Nanobody substitutions against a Rhizopus SAM domain-containing protein

An aspartate on one of the target's helices was the most distinctive residue of this site, sitting beside a hydrophobic patch and meeting the nanobody's CDR2. The target was a SAM domain-containing protein from Rhizopus, possibly just one domain of it. All structures and binding effects described here were computed, and none was measured.

Target sequence: MEEEFCCNCDSYSKHYEFEGKKQIEVFLDIHDLSQYYDTFINEGFDRILSLLDITESDLISLNVKRGHRRLLQRAIATVRGVPVSTPIIILPY

Starting nanobody (VHH): DVQLVESGGGLVQPGGSLRLSCAASGDIFIISPMGWYRQAPGKQRELVATIKYSGKTNYADSVKGRFTISRDNAKNTVYLQMNSLRPEDTAVYYCNATEVDILFIGYNYWGQGTLVTVSS

The predicted pose of the binder on its target:
């Protein structure tokens, strides 16, 4: 039975292997930011969609170090398709 | 549209060594984790070793100290170096990998399996 007609997921023809916390774990792992995993999960940033909208204010309140915030913000911009040559915009709120 | 191609299985005497390879091909953004599972006749498939994109590894207790997993991220290839092989290591070894797309949705794939036989 194929997973693509599951009514509680947004998958199509491909099997949806993992979601939620595992997405966050992989995202942080590939950027060497795994130290923030528990912090993100505990504050409900436990899906990629939530992570993509995280603000500078959120990151400051989560005690993410300044340089790590810039790395994270660049990584998110890449997921959104923003070229590396395009400066990222840091919104205060 | 990702394919996993395994190689390196065969027949070996106890105490011998084999090196398994698994190359992922296709339009790939990132693969993590990659790993090896094995299935002996009449038994359930069991984890042998996994490796994350970062290089972090995990091993089944039964293979620690004897097997080494490694990966080449540029080639999307995982290797399993198997040393000090024992008859109980006899199984079909399967490559498993999760392809992660740019939206960080994971899709899991299995290889066809490669037979490792350890016998006198």
């Amino acid at each position: 039975m194929e997973e693509e007609f599951c009514c509680n997921c947004d998958s199509y023809s491909k099997h949806y292997e993992f979601e939620g916390k595992k997405q966050i774990e992989v995202f942080l792992d590939i950027h060497d930011l795994s130290q923030y995993y528990d912090t993100f999960i505990n504050e409900g940033f436990d899906r990629i969609l939530s992570l993509l909208d995280i603000t500078e204010s959120d990151l400051i309140s989560l005690n993410v170090k300044r340089g790590h915030r810039r790395l994270l913000q660049r990584a998110i911009a890449t997921v959104r398709g923003v070229p590396v040559s395009t400066p990222i915009i840091i919104l205060p709120y | 549209d990702v394919q996993l191609v395994e190689s390196g299985g065969g027949l070996v005497q106890p105490g011998g060594s084999l090196r398994l390879s698994c190359a992922a091909s296709g339009d790939i953004f990132i693969i993590s984790p990659m790993g090896w599972y094995r299935q002996a006749p009449g038994k359930q498939r069991e984890l042998v070793a996994t490796i994350k994109y970062s290089g972090k590894t995990n091993y089944a207790d039964s293979v620690k100290g004897r097997f080494t997993i490694s990966r080449d991220n540029a080639k999307n290839t995982v290797y399993l170096q198997m040393n000090s092989l024992r008859p109980e290591d006899t199984a079909v070894y399967y490559c498993n990998a999760t392809e992660v797309d740019i939206l960080f949705i994971g899709y899991n794939y299995w290889g066809q399996g490669t037979l490792v036989t350890v016998s006198s």

Numbering runs sequentially along each chain and follows no antibody scheme. At the start, the aspartate, target Asp29, accepted hydrogen bonds from binder Ser54, while CDR3 Phe104 lay against target Val26, Phe27, Ile30, Ile48 and Val79. Each variant was made from, and compared with, the best design so far, called the template.

(1) Ile30Arg in CDR1 drew a predicted call of worse. The binder's isoleucine had rested against the target's own Ile30, and with arginine no reliable pose emerged. A charged side chain probably suited this nonpolar contact poorly.

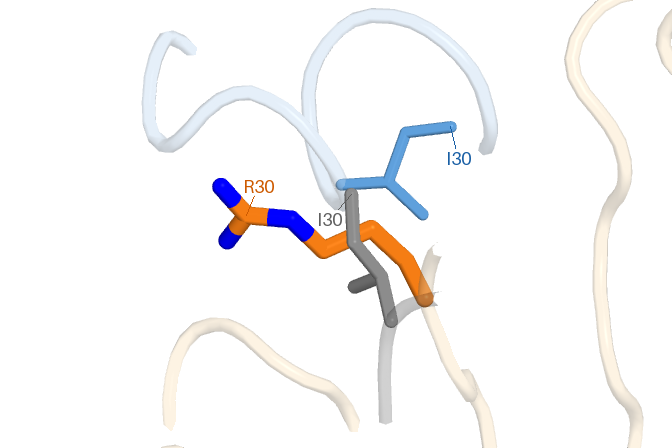
Ile30Arg near target Ile30, with the old side chain gray, the new one orange and target residues blue. Here and below, any dashes link polar atoms that lie close in one sampled model; only those that persist from model to model count as bonds in the text.

(2) When Lys52Ala, Leu103Trp and Tyr107Arg were introduced, the predicted verdict was impairment. The complex could not be modelled with confidence. Alanine could not keep CDR2 Lys52's salt bridge to target Glu25, and arginine put a positive charge where Tyr107 had touched target Lys14. Leu103 had only grazed target Gln23 and Ile48. Any of the three might have been responsible.

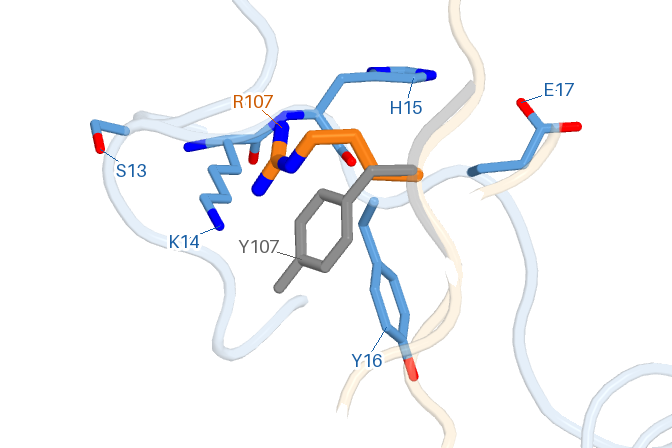
Tyr107Arg laid onto the earlier pose, with target Ser13 through Glu17.

(3) Lys56Arg in CDR2 made predicted binding about the same. Lysine had no steady partner, whereas arginine hydrogen-bonded to target Ser34. The new bond apparently added little, and the template kept lysine.

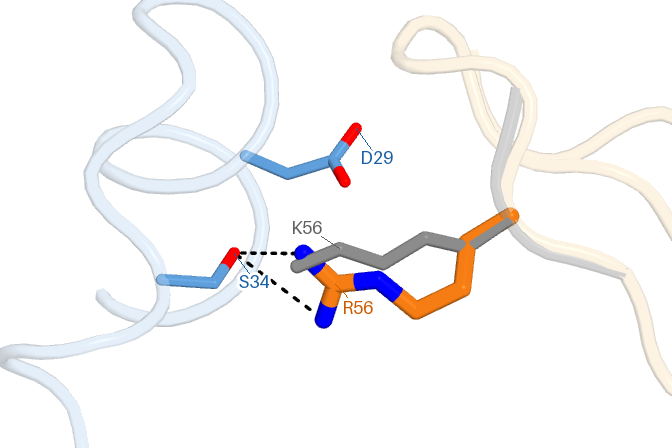
Lys56Arg with target Asp29 and Ser34, the old binder laid onto the new pose.

(4) The variant with Ile30Phe, Lys52Arg and Tyr107Leu had lower predicted affinity than the template. Its placement was uncertain. The old residues had met target Ile30, Glu25 and Asp29, and Lys14, respectively. The replacements preserved charge but changed shape, so fit may have suffered, though no single cause was isolated.

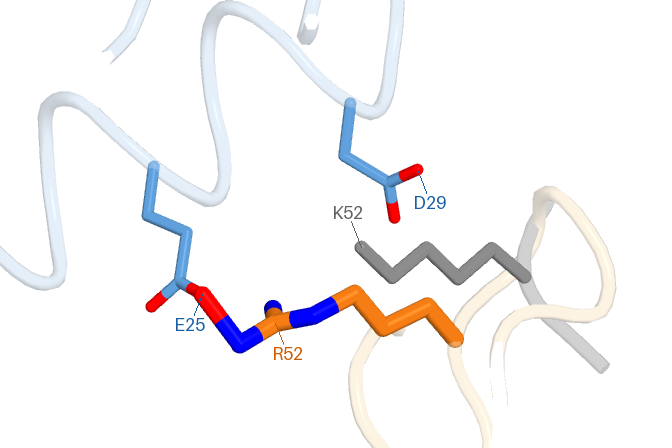
Lys52Arg with target Glu25 and Asp29.

(5) Assessed alone, Ile102Gln in CDR3 was predicted to outperform the template. Isoleucine had brushed target Thr78 and Val79, and glutamine brushed only Val79. These contacts did not explain the gain, although a polar side chain may suit a position so lightly engaged. Gln102 was carried forward.

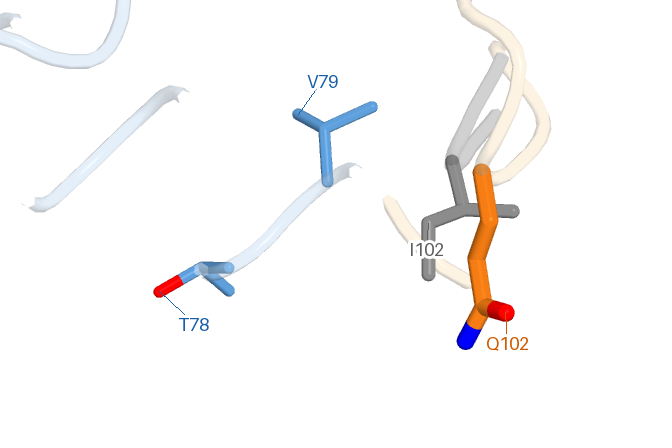
Ile102Gln with target Thr78 and Val79.

(6) For Thr98Trp, Leu103Trp and Gly106Asp, all in CDR3, the predicted call was far worse. No dependable pose remained. In the current template, Thr98 leaned on target Phe18, Gly106 made a backbone hydrogen bond with that same residue, and Leu103's backbone bonded to target Gln23. Three larger side chains may have crowded this close approach.

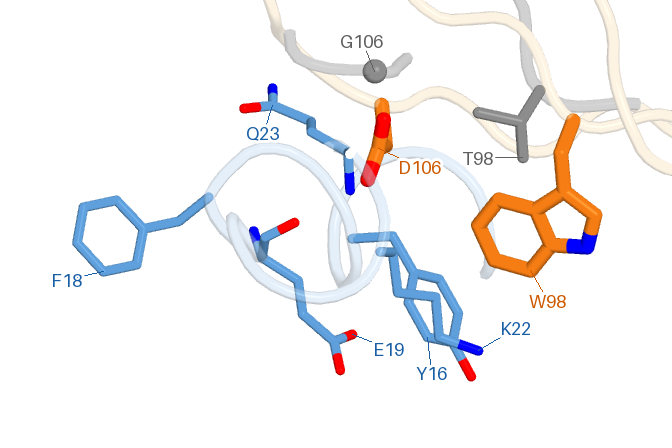
Gly106Asp and Thr98Trp with target Tyr16, Phe18, Glu19, Lys22 and Gln23.

(7) With Thr98Glu introduced, the predicted verdict was severe impairment. Threonine had lain against target Phe18, and the glutamate variant could not be placed confidently. In this version of the loop, a carboxylate may have been hard to accommodate near the aromatic ring.

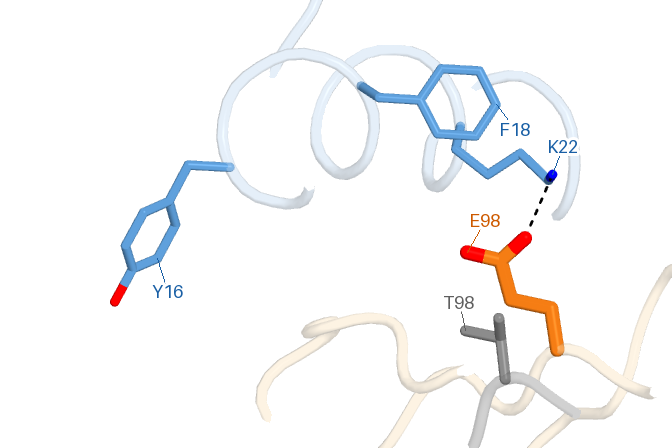
Thr98Glu with target Tyr16, Phe18 and Lys22.

(8) Pro33Ala, Thr98Glu and Ile105Val together made predicted binding stronger. This time Glu98 formed a salt bridge with target Lys22. CDR1 position 33 had no steady contact before or after, and position 105 went from resting on target Glu17 to skimming Phe18. Binder Val100 lost its contact with target Val26, and Phe104 its packing against Gln23. Since Thr98Glu alone had fared so badly, one or both companions probably let the glutamate reach the lysine. All three were kept.

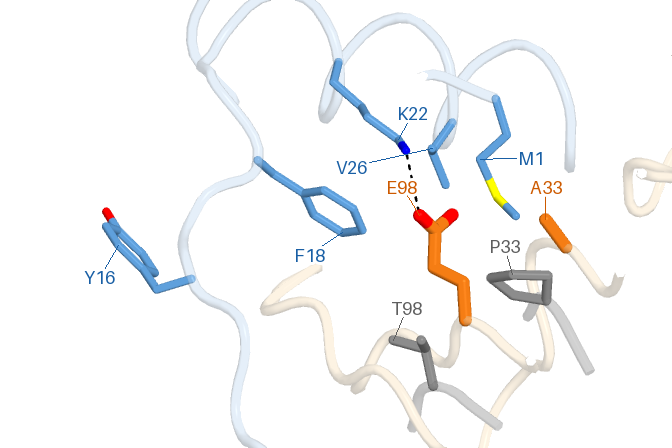
Thr98Glu and Pro33Ala with target Met1, Tyr16, Phe18, Lys22 and Val26.

(9) The variant carrying Tyr53Lys and Tyr107Trp had much lower predicted affinity than the template. CDR2 Tyr53 had covered target Ile30, whereas lysine only grazed Asp29, and binder Ile30 also lost hold of target Ile30. Trp107 sat more firmly against target His15 than tyrosine had. Uncovering the hydrophobic residue plausibly outweighed that gain.

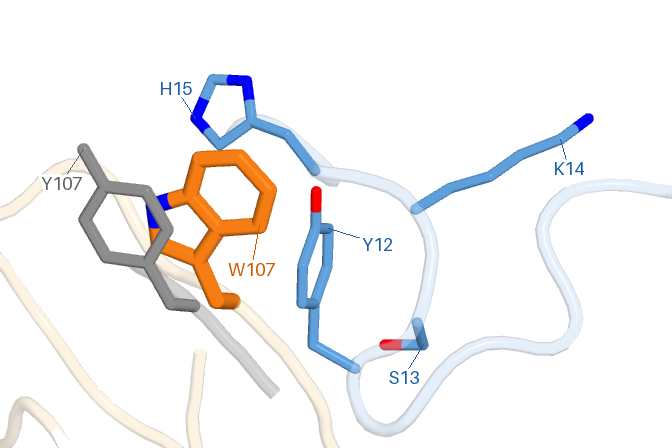
Tyr107Trp with target Tyr12 through His15.

(10) Assessed as a pair, Val100Ala and Gly106Ser were predicted to outperform the template. Position 100 gave up its packing against target Phe18 for a light touch on Val26, and position 106 moved from skimming target Tyr16 and Phe18 to skimming Lys22 and Val26. Binder Phe104 and Val105 now pressed against target Gln23, whose hydrogen bond passed from Phe104's backbone to Leu103's, while Phe104 left target Ile48. The benefit seemed to come from reseating CDR3 on the helix. Both substitutions entered the template.

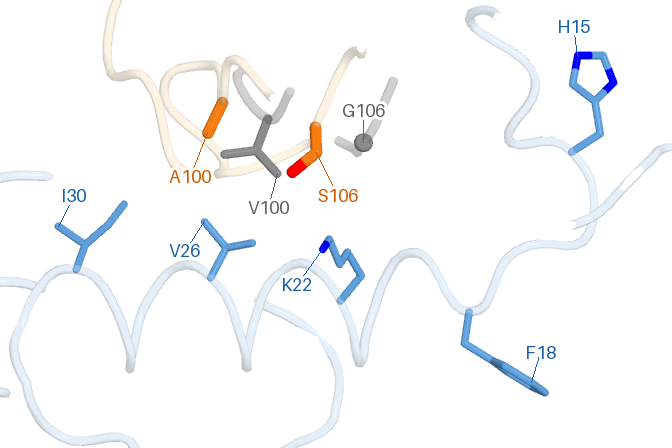
Gly106Ser and Val100Ala with target His15, Phe18, Lys22, Val26 and Ile30.

(11) Ser106Tyr drew a predicted call of far worse. The ring lay against target Lys22, which serine had hardly reached, but the binder shifted and its Val105 came off target Gln23. The ring was probably too large for the seated loop.

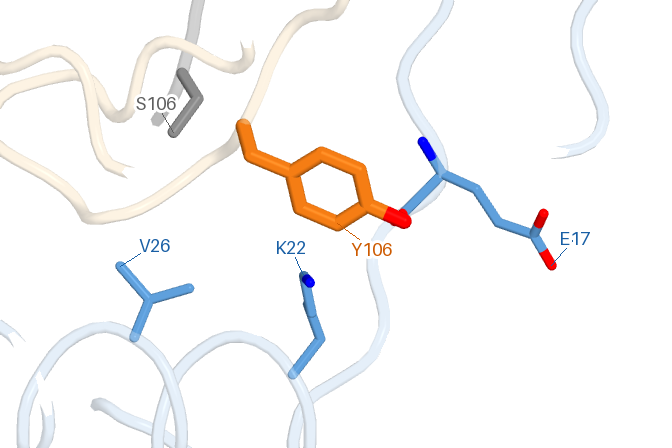
Ser106Tyr with target Glu17, Lys22 and Val26.

(12) When Ser32Ala was introduced in CDR1, the predicted verdict was essentially no change. Serine had lightly touched target Val26 and Asp29. Alanine settled against Val26, a reasonable nonpolar match, and the pose moved without evident benefit. The template retained serine.

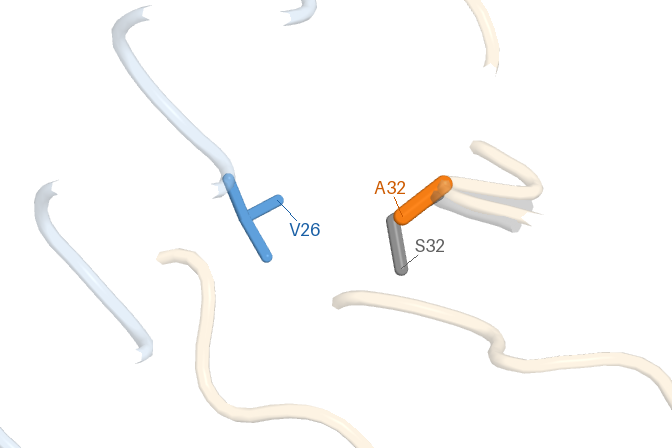
Ser32Ala with target Val26.

(13) Val105Thr with Ser106Glu made predicted binding weaker. Threonine traded valine's packing against target Glu19 and Gln23 for a hydrogen bond to Gln23. Glutamate contacted target Lys22 and Val26 and formed a salt bridge with the lysine. The pose shifted, and the new polar bonds apparently did not repay the altered fit.

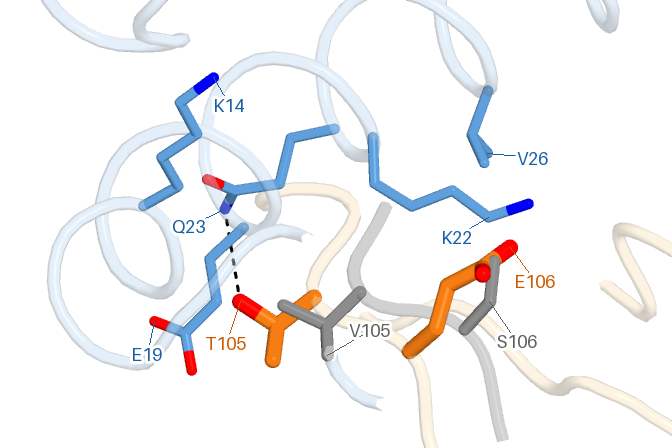
Ser106Glu and Val105Thr with target Lys14, Glu19, Lys22, Gln23 and Val26.

(14) The variant with Glu98Ile, Gln102Ile and Ser106Gly had sharply lower predicted affinity than the template. Ile98 met target Glu3 and Phe18 in place of the Lys22 salt bridge, Ile102 leaned on target Val79, and Gly106 drifted toward target Tyr16, Glu17 and Phe18. In the shifted pose, binder Tyr53 lost its backbone bond to Asp29, Phe104 left Val79, and Val105 left Gln23. The added nonpolar contacts seemed a poor exchange.

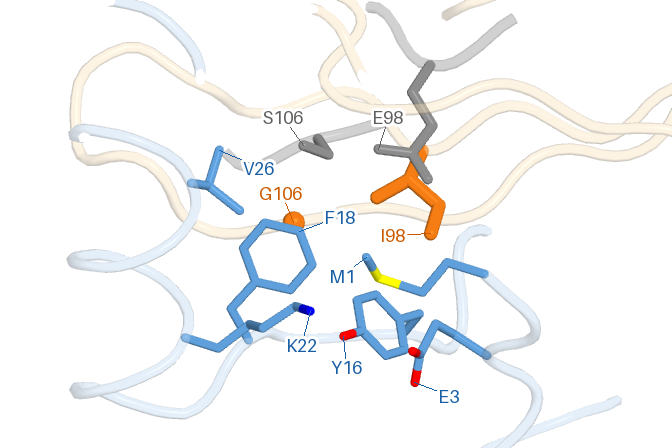
Glu98Ile and Ser106Gly with target Met1, Glu3, Tyr16, Phe18, Lys22 and Val26.

(15) Assessed together, Ser54Glu and Ser106Leu were predicted to underperform the template by a wide margin. Glu54 still touched target Asp29 but lost serine's hydrogen bonds and brought its negative charge close to target Asp32. Leu106 wedged against target Lys22, Gln23 and Val26. Binder Phe104 regained its Ile48 contact and took the Gln23 backbone bond from Leu103, but both Phe104 and Val105 stopped packing against Gln23. Repulsion and bulk could each have contributed.

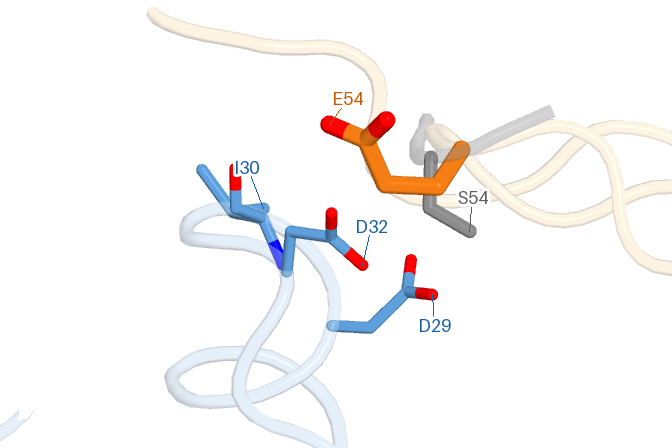
Ser54Glu with target Asp29, Ile30 and Asp32.

(16) For Glu98Thr with Val105Pro, the predicted call was far worse. No trustworthy pose was found. Threonine could not form the salt bridge to target Lys22, and proline may have distorted the loop where valine had met target Glu19 and Gln23.

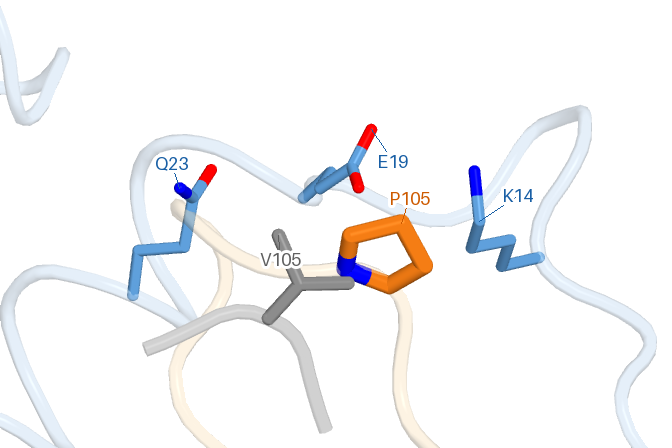
Val105Pro laid onto the earlier pose, with target Lys14, Glu19 and Gln23.

(17) With Ser106His introduced, the predicted verdict was severe impairment. Histidine pressed against target Lys22 and Val26, where serine had been barely in reach. The binder moved, pulling Phe104 off target Val79 and Val105 off Gln23. As with tyrosine, a ring here appeared to unseat its neighbors.

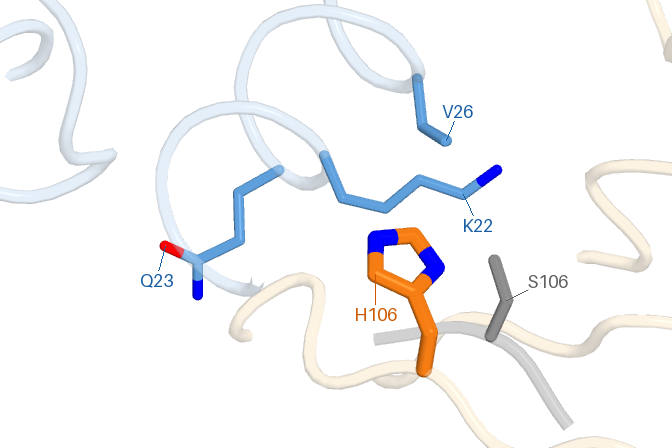
Ser106His with target Lys22, Gln23 and Val26.

(18) Ile30Leu, Tyr53Lys and Leu103Arg made predicted binding much weaker. The model gave no reliable placement. Binder Ile30 and Tyr53 had both covered target Ile30, and the backbones of Tyr53 and Leu103 had bonded to target Asp29 and Gln23. Putting two charges near the hydrophobic patch may have been costly, but the effects could not be separated.

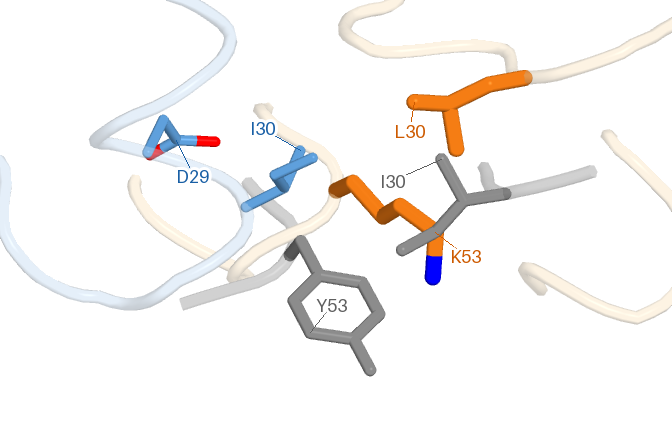
Tyr53Lys and Ile30Leu with target Asp29 and Ile30.

The best design overall was variant 10, which carried Pro33Ala, Thr98Glu, Val100Ala, Ile102Gln, Ile105Val and Gly106Ser. Its predicted binding was far better than the start's, and its interface was modelled with moderate confidence.

Final sequence: DVQLVESGGGLVQPGGSLRLSCAASGDIFIISAMGWYRQAPGKQRELVATIKYSGKTNYADSVKGRFTISRDNAKNTVYLQMNSLRPEDTAVYYCNAEEADQLFVSYNYWGQGTLVTVSS

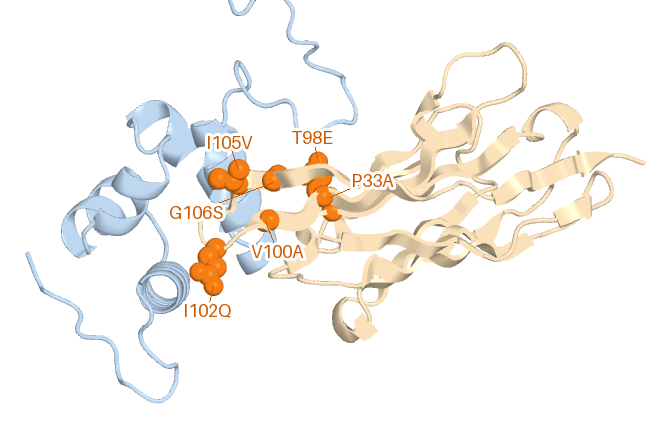
The final complex, with the target pale blue, the binder pale orange and side chains that differ from the start as orange spheres.

The predictions favored nonpolar cover for the target's hydrophobic patch, with matched polar groups around it. Binder Phe104, which was never varied, spanned target Gln23, Val26, Phe27, Ile30 and Val79, while binder Ile30 and Tyr53 covered target Ile30. On the acidic side, binder Lys52 paired with Glu25, and Ser54 and the Tyr53 backbone bonded to Asp29. Binder Lys56 also reached target Ser34, and framework Arg45 paired with target Asp10.

In CDR3, the predictions favored Glu98 opposite target Lys22, though only alongside its companion substitutions. They also favored glutamine at 102, small residues at 100 and 106, and Val105 and the Leu103 backbone against target Gln23. They disfavored rings at 106 and arginine at 30. On the weaker evidence of combined substitutions, they also argued against lysine at 53, an acid at 54, proline at 105, and tryptophan or arginine at 103. Extra contacts tended not to help when they displaced CDR3 from the helix.